The site on this acylphosphatase from the Parcubacteria group poses a mixed chemical problem. Aliphatic side chains from its helix and strands lie close to charged arginines and glutamates, so a binder has to cover hydrophobic surface without stranding the polar groups nearby. The binder here is a nanobody of 124 residues. Structures and binding outcomes alike are computed, not measured in the lab.

Target sequence: MKNIVRIRIRITGRVQGVGFRYFVRDAARKYYIKGLVKNNSDGSLEIDAESTRTNILSFIEEIKRGPAFSKVDQCETAVQEKTKGYSAFRVE

Starting nanobody: QVQLQESGGGLVQAGDSLRLSCAASGRTSSIKAMGWFRQAPGKEREFVAGIDVEFGTTHYADFVKGRFTISRDNVKNTVYLQMNSLKPEDTAVYYCAARVRSEFGWGSELFDYWGQGTQVTVSS

A model of the two together, with the target as the first chain:
């Protein structure tokens, strides 16, 4: 059964100041992801993503590669109980 | 209820490799993440590696430095810890753990089920 899930993703490494948020936005368009991406104050990148499980899997594989000059050290995921109903993907 | 059974521990020489396994049974559909912890004599239990069941993302303690790899067989509900370039300081009891909540973080307090542990001894 296909359902929309909401997942939070946290990426650590050299992930700020390298165009990563815009790379994520482009990946989100490619894989039909709604939500947002933002820089955290601790240097990590945070993504709140809504889509089907299949689309989210493909999205995660792409963002783990990252843009040029980035280095992804760790990628954590946390499935959320409730969706927010995002209508677009935003960079914050 | 979830039960965890570790295997694969033993005595090896520094520089050797070893592969640990952890088989999960019982209500395995409730498991959201699995991980490995270790405890050396006189020390606190510490996180080694973890894997998210749903999306397969992994996390490693800093001391691992690329030497260990966690993986999972989704069909068998089994996780593995491939340990390469072992050092005497890796000597410890290694515990498999599972949790039923999907959340960030890998502190031992977040894990609901624990195995009995398997001894890994690395001689110089």
């Amino acid at each position: 059964m296909k359902n929309i899930v909401r997942i939070r993703i946290r990426i650590t490494g050299r992930v700020q100041g390298v165009g990563f948020r815009y790379f994520v936005r482009d990946a989100a368009r490619k894989y039909y992801i709604k939500g947002l991406v933002k820089n955290n104050s601790d240097g990590s990148l945070e993504i709140d993503a809504e889509s089907t499980r299949t689309n989210i899997l493909s999205f995660i594989e792409e963002i783990k590669r990252g843009p040029a000059f980035s280095k992804v050290d760790q990628c954590e995921t946390a499935v959320q109980e409730k969706t927010k109903g995002y209508s677009a993907f935003r960079v914050e | 209820q979830v039960q965890l059974q570790e295997s694969g521990g033993g005595l090896v020489q520094a520089g050797d490799s070893l592969r640990l396994s952890c088989a999960a049974s019982g209500r395995t559909s409730s498991i959201k993440a699995m991980g490995w912890f270790r405890q050396a004599p006189g020390k606190e239990r510490e996180f080694v590696a973890g894997i998210d069941v749903e999306f397969g993302t992994t996390h490693y303690a800093d001391f691992v430095k690329g030497r260990f790899t966690i993986s999972r067989d989704n069909v068998k509900n089994t996780v593995y810890l491939q340990m390469n370039s072992l050092k005497p300081e890796d000597t410890a009891v290694y515990y498999c753990a599972a949790r039923v909540r999907s959340e960030f973080g890998w502190g031992s307090e977040l894990f609901d089920y624990w195995g009995q542990g398997t001894q890994v001894t690395v001689s110089s």

Numbering runs sequentially along each chain and follows no antibody scheme. At the start, the nanobody's CDR2 reaches the target's helix and adjoining strands, while CDR3 lies across the strands. Every mutation is in the nanobody, and each mutant is made from and compared with the incumbent, the best design so far.

The first mutant has aspartate in place of Glu54, tyrosine in place of Phe55 and lysine in place of Thr58 in CDR2, plus glycine in place of Ser102 in CDR3. All told, it is predicted to bind more weakly. Asp54 lacks the salt bridge to target Arg53, Tyr55 no longer rests against that arginine, and Gly102 gives up a hydrogen bond to the backbone of target Val79. Lys58 finds no steady partner. The loss cannot be assigned to any one mutation.

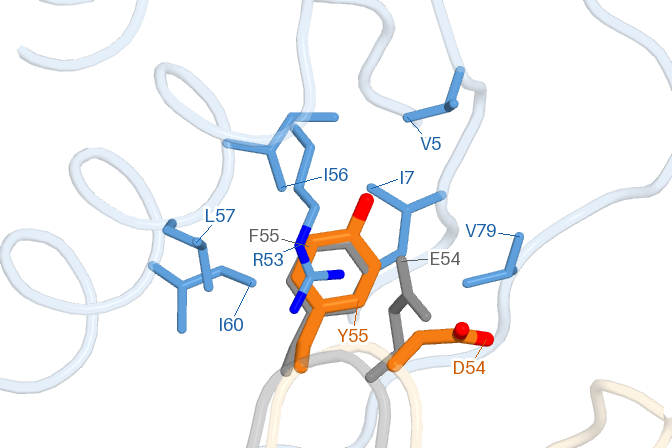
Tyrosine in place of Phe55 and aspartate in place of Glu54 near target Arg53, Leu57 and Val79, with old side chains gray, new ones orange and target residues blue. Here and below, any dashes link polar atoms that lie close in one sampled model; the text counts only contacts that most of the models share.

With isoleucine in place of Asp52, leucine in place of Phe55, glycine in place of Ser102 and valine in place of Glu103, predicted binding is better than the incumbent's. Leu55 covers less than the ring but keeps target Ile7, Leu57 and Val79 and adds a backbone hydrogen bond to Arg53. The Gly102 backbone bonds to target Gln80, while Glu54 trades its salt bridge for contact with target Val5. Ile52 and Val103 only graze the target, though shedding two charges near hydrophobic surface may help. All four mutations carry forward and share the credit.

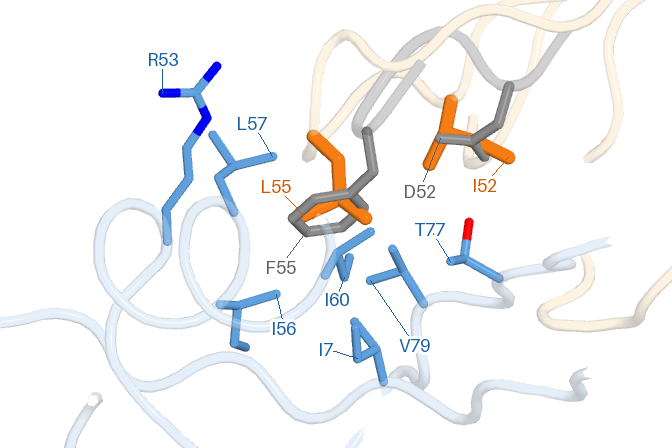
Leucine in place of Phe55 and isoleucine in place of Asp52, near target Ile7, Arg53, Leu57, Thr77 and Val79.

Tryptophan in place of Phe104, in CDR3, is expected to weaken binding greatly. The phenyl ring lies across target Arg8, Ile9, Arg10, Glu76, Thr77 and Ala78. The indole keeps all of these, reaches target Glu46 and hydrogen-bonds to the Arg8 backbone, so the contacts do not explain the loss. The larger ring may simply fit less comfortably.

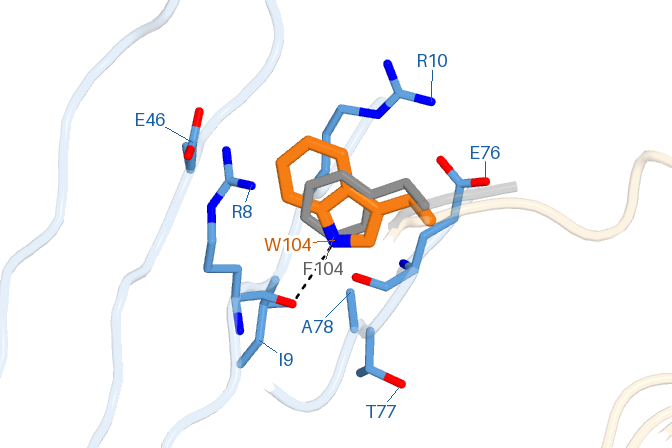
Tryptophan in place of Phe104, beside target Arg8, Arg10, Glu46 and Glu76.

The thing to know about valine in place of Gly102 is that it sharply weakens the modelled interaction. Valine touches target Ala78, but the backbone hydrogen bond to target Gln80 disappears, and Glu54 leaves target Val5. A branched side chain probably keeps CDR3 from approaching as it does with glycine.

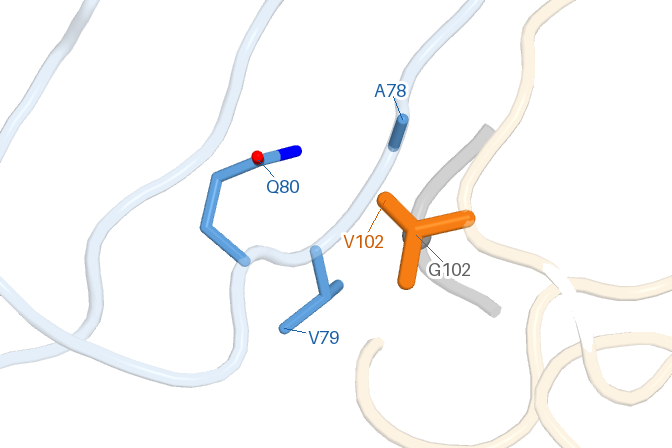
Valine in place of Gly102, beside target Ala78, Val79 and Gln80.

With glutamate in place of Leu55, valine in place of Thr57, tryptophan in place of Phe104 and valine in place of Gly105, the computed complex seems far more loosely bound. The nanobody cannot be placed reliably, so there are no new contacts to read. Trp104 is already unfavorable alone, and a carboxylate among Leu55's hydrophobic partners could add to the cost.

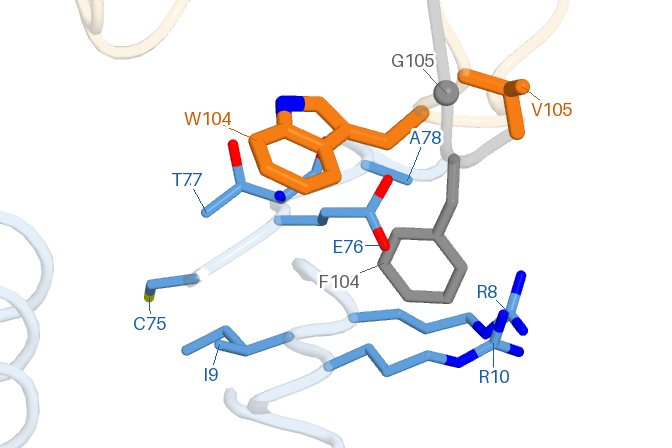
Tryptophan in place of Phe104 and valine in place of Gly105, laid onto the incumbent's pose near target Arg8, Arg10 and Glu76.

Another mutant has aspartate in place of Ile52, serine in place of Gly102, isoleucine in place of Val103 and aspartate in place of Glu109. Overall, it is predicted to bind much more weakly. Ser102 bonds to the backbone of target Val79, replacing glycine's bond to Gln80, and the other three positions have little or no contact before or after. A new salt bridge from binder Lys32 to target Glu81 does not compensate. Serine is a plausible cause, but it is not tested alone.

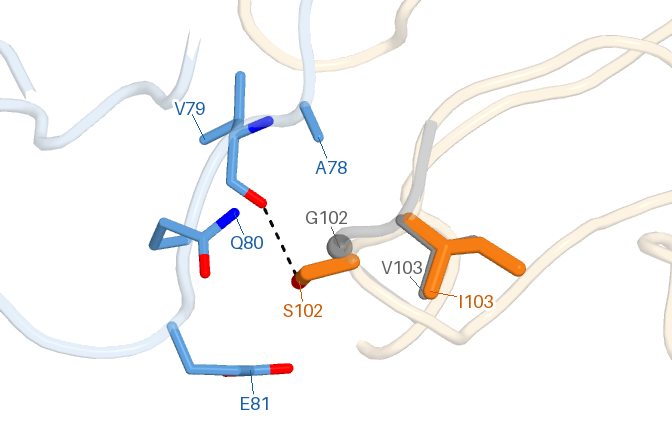
Serine in place of Gly102 and isoleucine in place of Val103, along target Ala78 to Glu81.

Computed binding with aspartate in place of Glu54 is worse than that of the incumbent. The charge, the backbone hydrogen bond to target Arg53 and the contact with target Val79 all remain, but the shorter side chain no longer reaches target Val5. Glutamate's extra methylene appears to serve as packing surface.

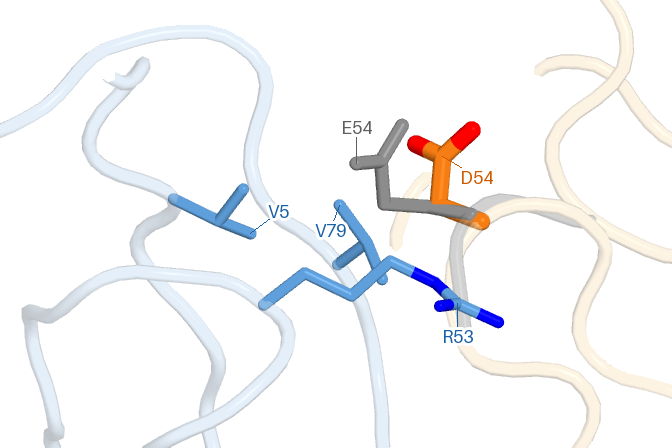
Aspartate in place of Glu54, with target Val5, Arg53 and Val79.

Isoleucine in place of Thr57, in CDR2, is expected to improve binding. Threonine only brushes target Leu57 and Thr77, whereas isoleucine settles against that leucine, and binder Leu55 gains contact with target Ile56. Exchanging a hydroxyl for an ethyl group keeps the branched shape and likely suits this hydrophobic face of the helix. The mutant becomes the incumbent.

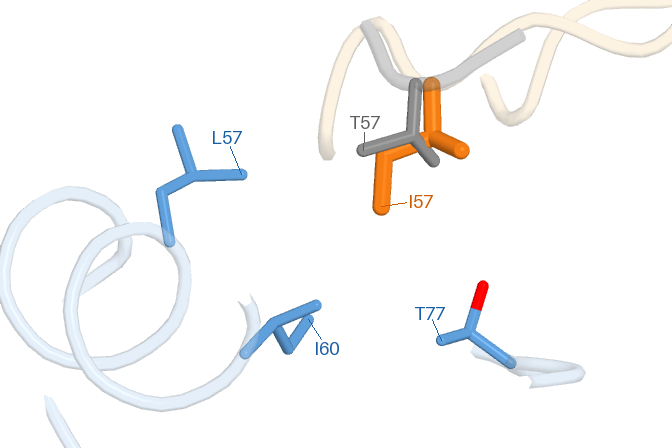
Isoleucine in place of Thr57, with target Leu57, Ile60 and Thr77.

On this background, valine in place of Gly102 again greatly weakens the predicted interaction. Valine lies against target Ala78 and Gln80 without glycine's hydrogen bond. CDR2 gains some contacts but loses those with target Val5, Ile7 and Ill-defined, which suggests that a side chain here shifts the seating of the whole nanobody.

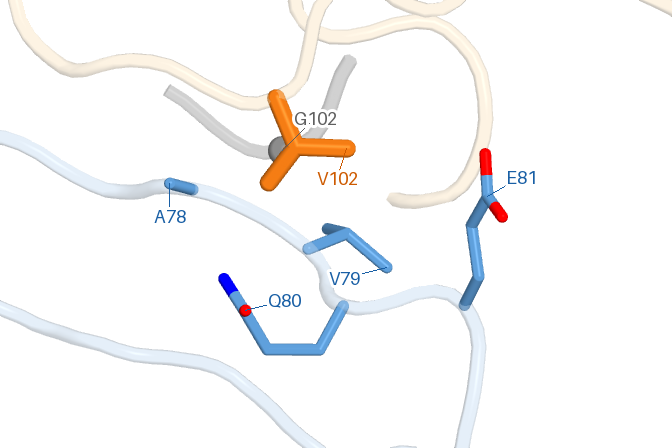
Valine in place of Gly102, along target Ala78 to Glu81.

With asparagine in place of Gly102, the modelled complex seems much more loosely bound. Asparagine meets target Val79, but its amide supplies no substitute for the lost bond to target Gln80. As with the valine just tried, CDR2 loses target Val5, Ile7 and Ile56. That polar and nonpolar residues fare alike points to limited room or a backbone shape that favors glycine.

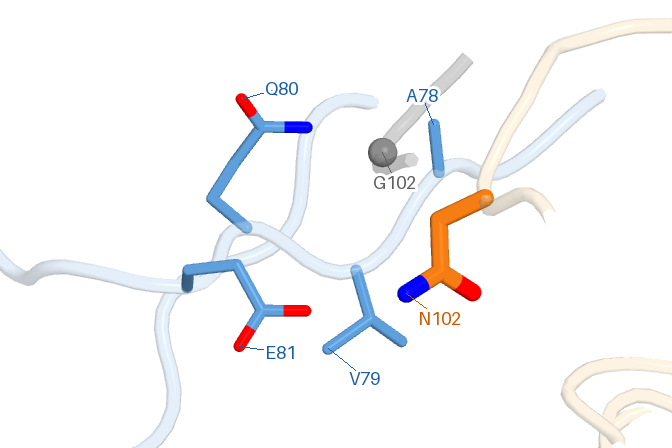
Asparagine in place of Gly102, along target Ala78 to Glu81.

The mutant with asparagine in place of Lys32, in CDR1, is predicted on balance to bind more strongly. Lysine rests against target Glu81, while the shorter asparagine hydrogen-bonds to the backbone of target Val79. Binder Ile52 also closes onto target Thr77. A compact amide seems well matched to the exposed backbone of this strand, and Asn32 carries forward.

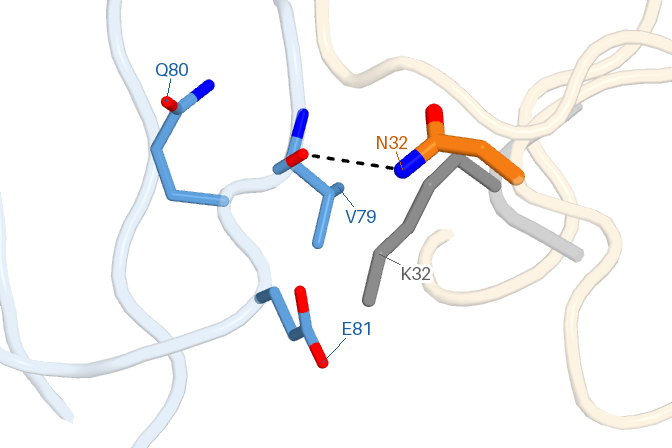
Asparagine in place of Lys32, with target Val79, Gln80 and Glu81.

Predicted binding with alanine in place of Gly105, in CDR3, is worse than the incumbent's. Glycine by now only skims target Glu76, and alanine has no lasting contact. So small a change hardly explains the result, though the methyl group might restrict the loop next to binder Phe104.

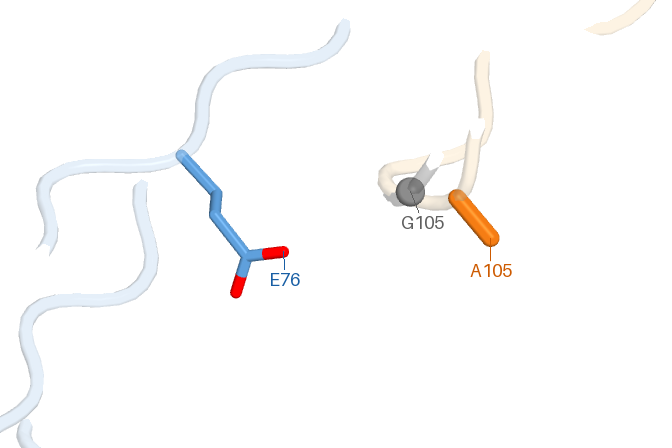
Alanine in place of Gly105, near target Glu76.

Tyrosine in place of Phe104 is expected to leave binding about as it is. The ring keeps all of phenylalanine's partners and adds hydrogen bonds to target Glu46 and the backbone of target Ile9. These bonds may only repay the cost of taking a hydroxyl out of water. The incumbent keeps Phe104.

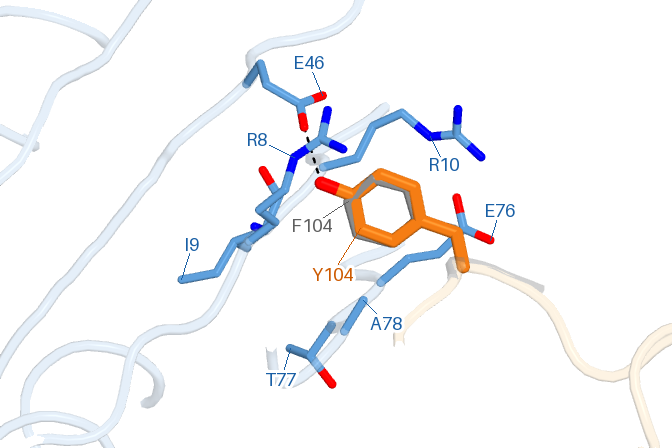
Tyrosine in place of Phe104, with target Arg8, Ile9, Arg10 and Glu46.

The point about threonine in place of Phe104 is that it severely weakens the computed interaction. Threonine still touches target Arg8, Arg10, Glu76 and Thr77 but loses Ile9 and Ala78, and several CDR2 contacts lapse too. A small polar side chain apparently cannot span the strands as a flat ring does.

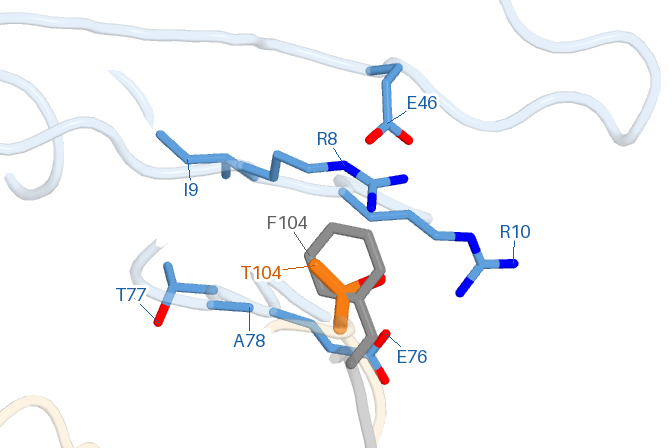
Threonine in place of Phe104, with target Arg8 to Arg10 and Glu76 to Ala78.

With tyrosine in place of Leu55, the predicted complex seems far more loosely bound. In the incumbent, leucine sits against target Ile56 and Val79, its backbone bonded to Arg53. Tyrosine contacts target Val5, Arg53 and Val79, losing Ile56 and the hydrogen bond, while binder Glu54 comes away from both valines. The bulky phenol may be displacing its own neighbor.

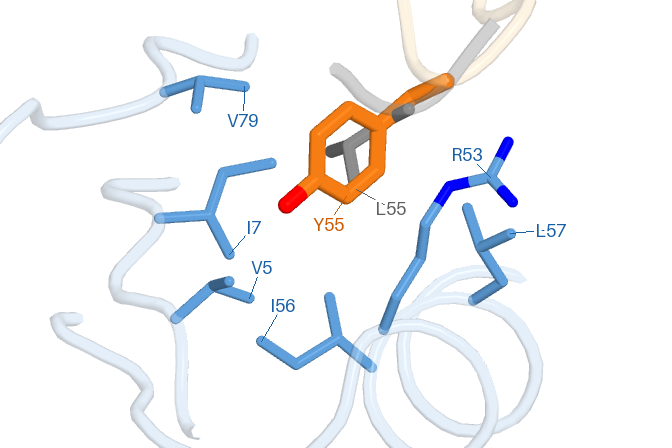
Tyrosine in place of Leu55, among target Val5, Arg53, Ile56 and Val79.

All told, the mutant with histidine in place of Asn32 is predicted to bind more weakly. Histidine touches target Val79 without bonding to its backbone. Ile52 loses target Thr77, Glu54 loses target Val5, and Leu55 loses its bond to target Arg53. Imidazole can form hydrogen bonds, but presumably not with the amide's geometry here.

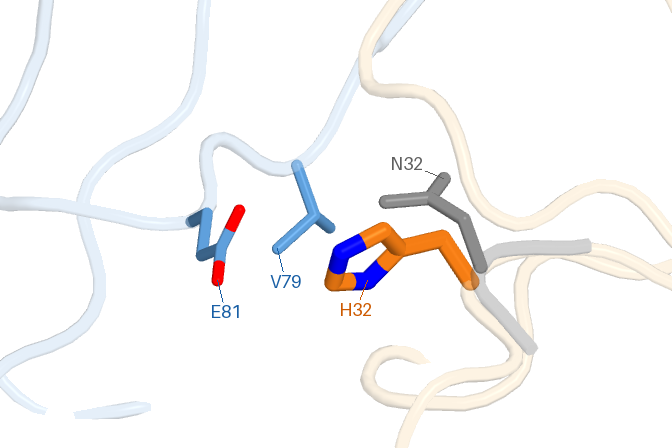
Histidine in place of Asn32, near target Val79 and Glu81.

Modelled binding with leucine in place of Phe104 is worse than that of the incumbent. Leucine reaches the same target residues as the ring, although CDR2 loses its contacts with target Thr77 and Val5 and the bond from Leu55 to target Arg53. Hydrophobic bulk seems to do part of the job, with a flat aromatic face fitting better.

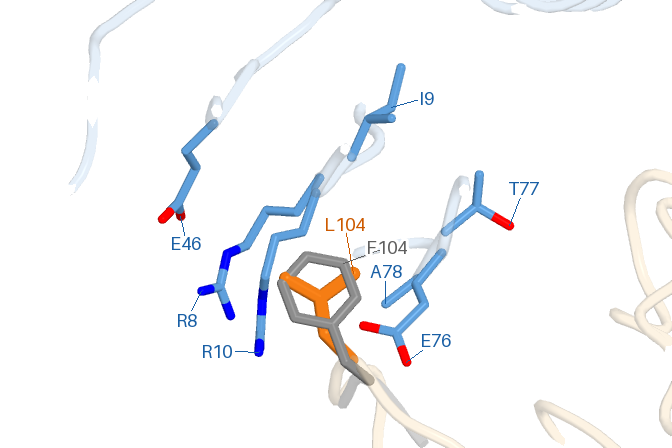
Leucine in place of Phe104, with target Arg8 to Arg10 and Glu76 to Ala78.

Asparagine in place of Gly102, now alongside Asn32, is expected to weaken binding greatly. The backbone bond to target Gln80 is lost once more, and the new side chain makes only glancing contact from target Ala78 to Glu81. The change in CDR1 does not appear to relax the preference for glycine.

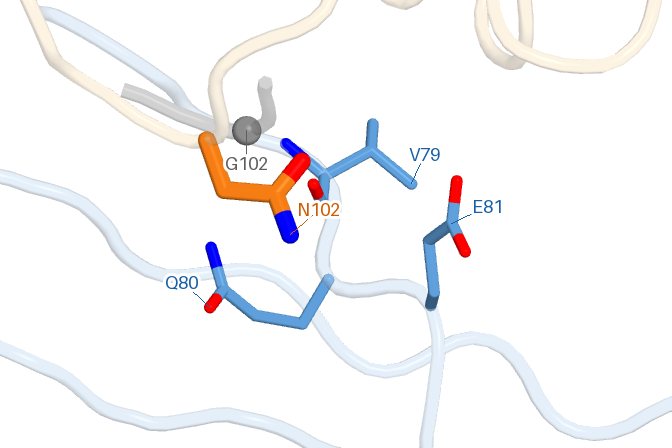
Asparagine in place of Gly102, near target Val79, Gln80 and Glu81.

What matters about alanine in place of Phe104 is that it drastically weakens the predicted interaction. A methyl group replaces the ring that spans the target's strands, and no dependable binding arrangement emerges. This suggests that the ring anchors the whole nanobody.

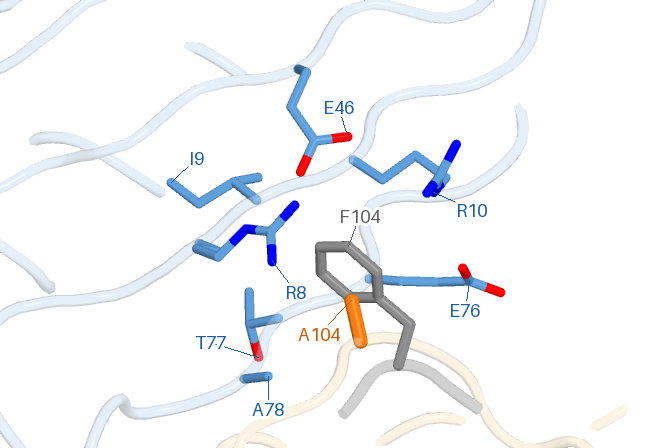
Alanine in place of Phe104, with target Arg8 to Arg10 and Glu76 to Ala78.

The best design overall is the incumbent established by asparagine in place of Lys32, which also carries Ile52, Leu55, Ile57, Gly102 and Val103. It is predicted to bind far better than the start, and its interface is modelled with confidence.

Final nanobody: QVQLQESGGGLVQAGDSLRLSCAASGRTSSINAMGWFRQAPGKEREFVAGIIVELGITHYADFVKGRFTISRDNVKNTVYLQMNSLKPEDTAVYYCAARVRGVFGWGSELFDYWGQGTQVTVSS

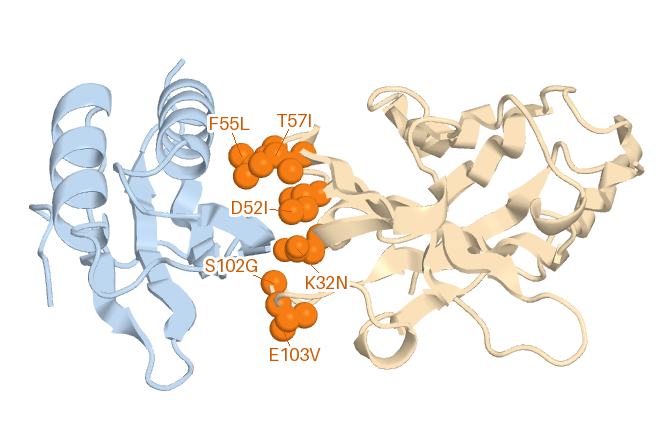
The whole final complex, with the target pale blue, the binder pale orange and side chains that differ from the start as orange spheres.

For this target, the predictions favor a single aromatic ring at binder position 104, lying across target Arg8 to Arg10 and Glu76 to Ala78. Phenylalanine and tyrosine serve about equally, leucine less well, and tryptophan, threonine and alanine far less well. They also favor two hydrogen bonds where the target's strand runs into a loop, from Asn32 to the backbone of target Val79 and from the Gly102 backbone to target Gln80. In CDR2 they favor aliphatic packing, with Leu55 on target Ile56 and Val79, Ile57 on target Leu57, and Glu54 long enough to reach target Val5. Ile52 rests on target Thr77, though neither it nor Val103 is tested alone.

The changes to avoid, on these predictions, are side chains at binder positions 102 and 105, tyrosine at 55, a shorter acid at 54, and lysine or histidine at 32. Extra contacts alone are a poor guide here, since several mutants gain a hydrogen bond or salt bridge with no gain in predicted binding.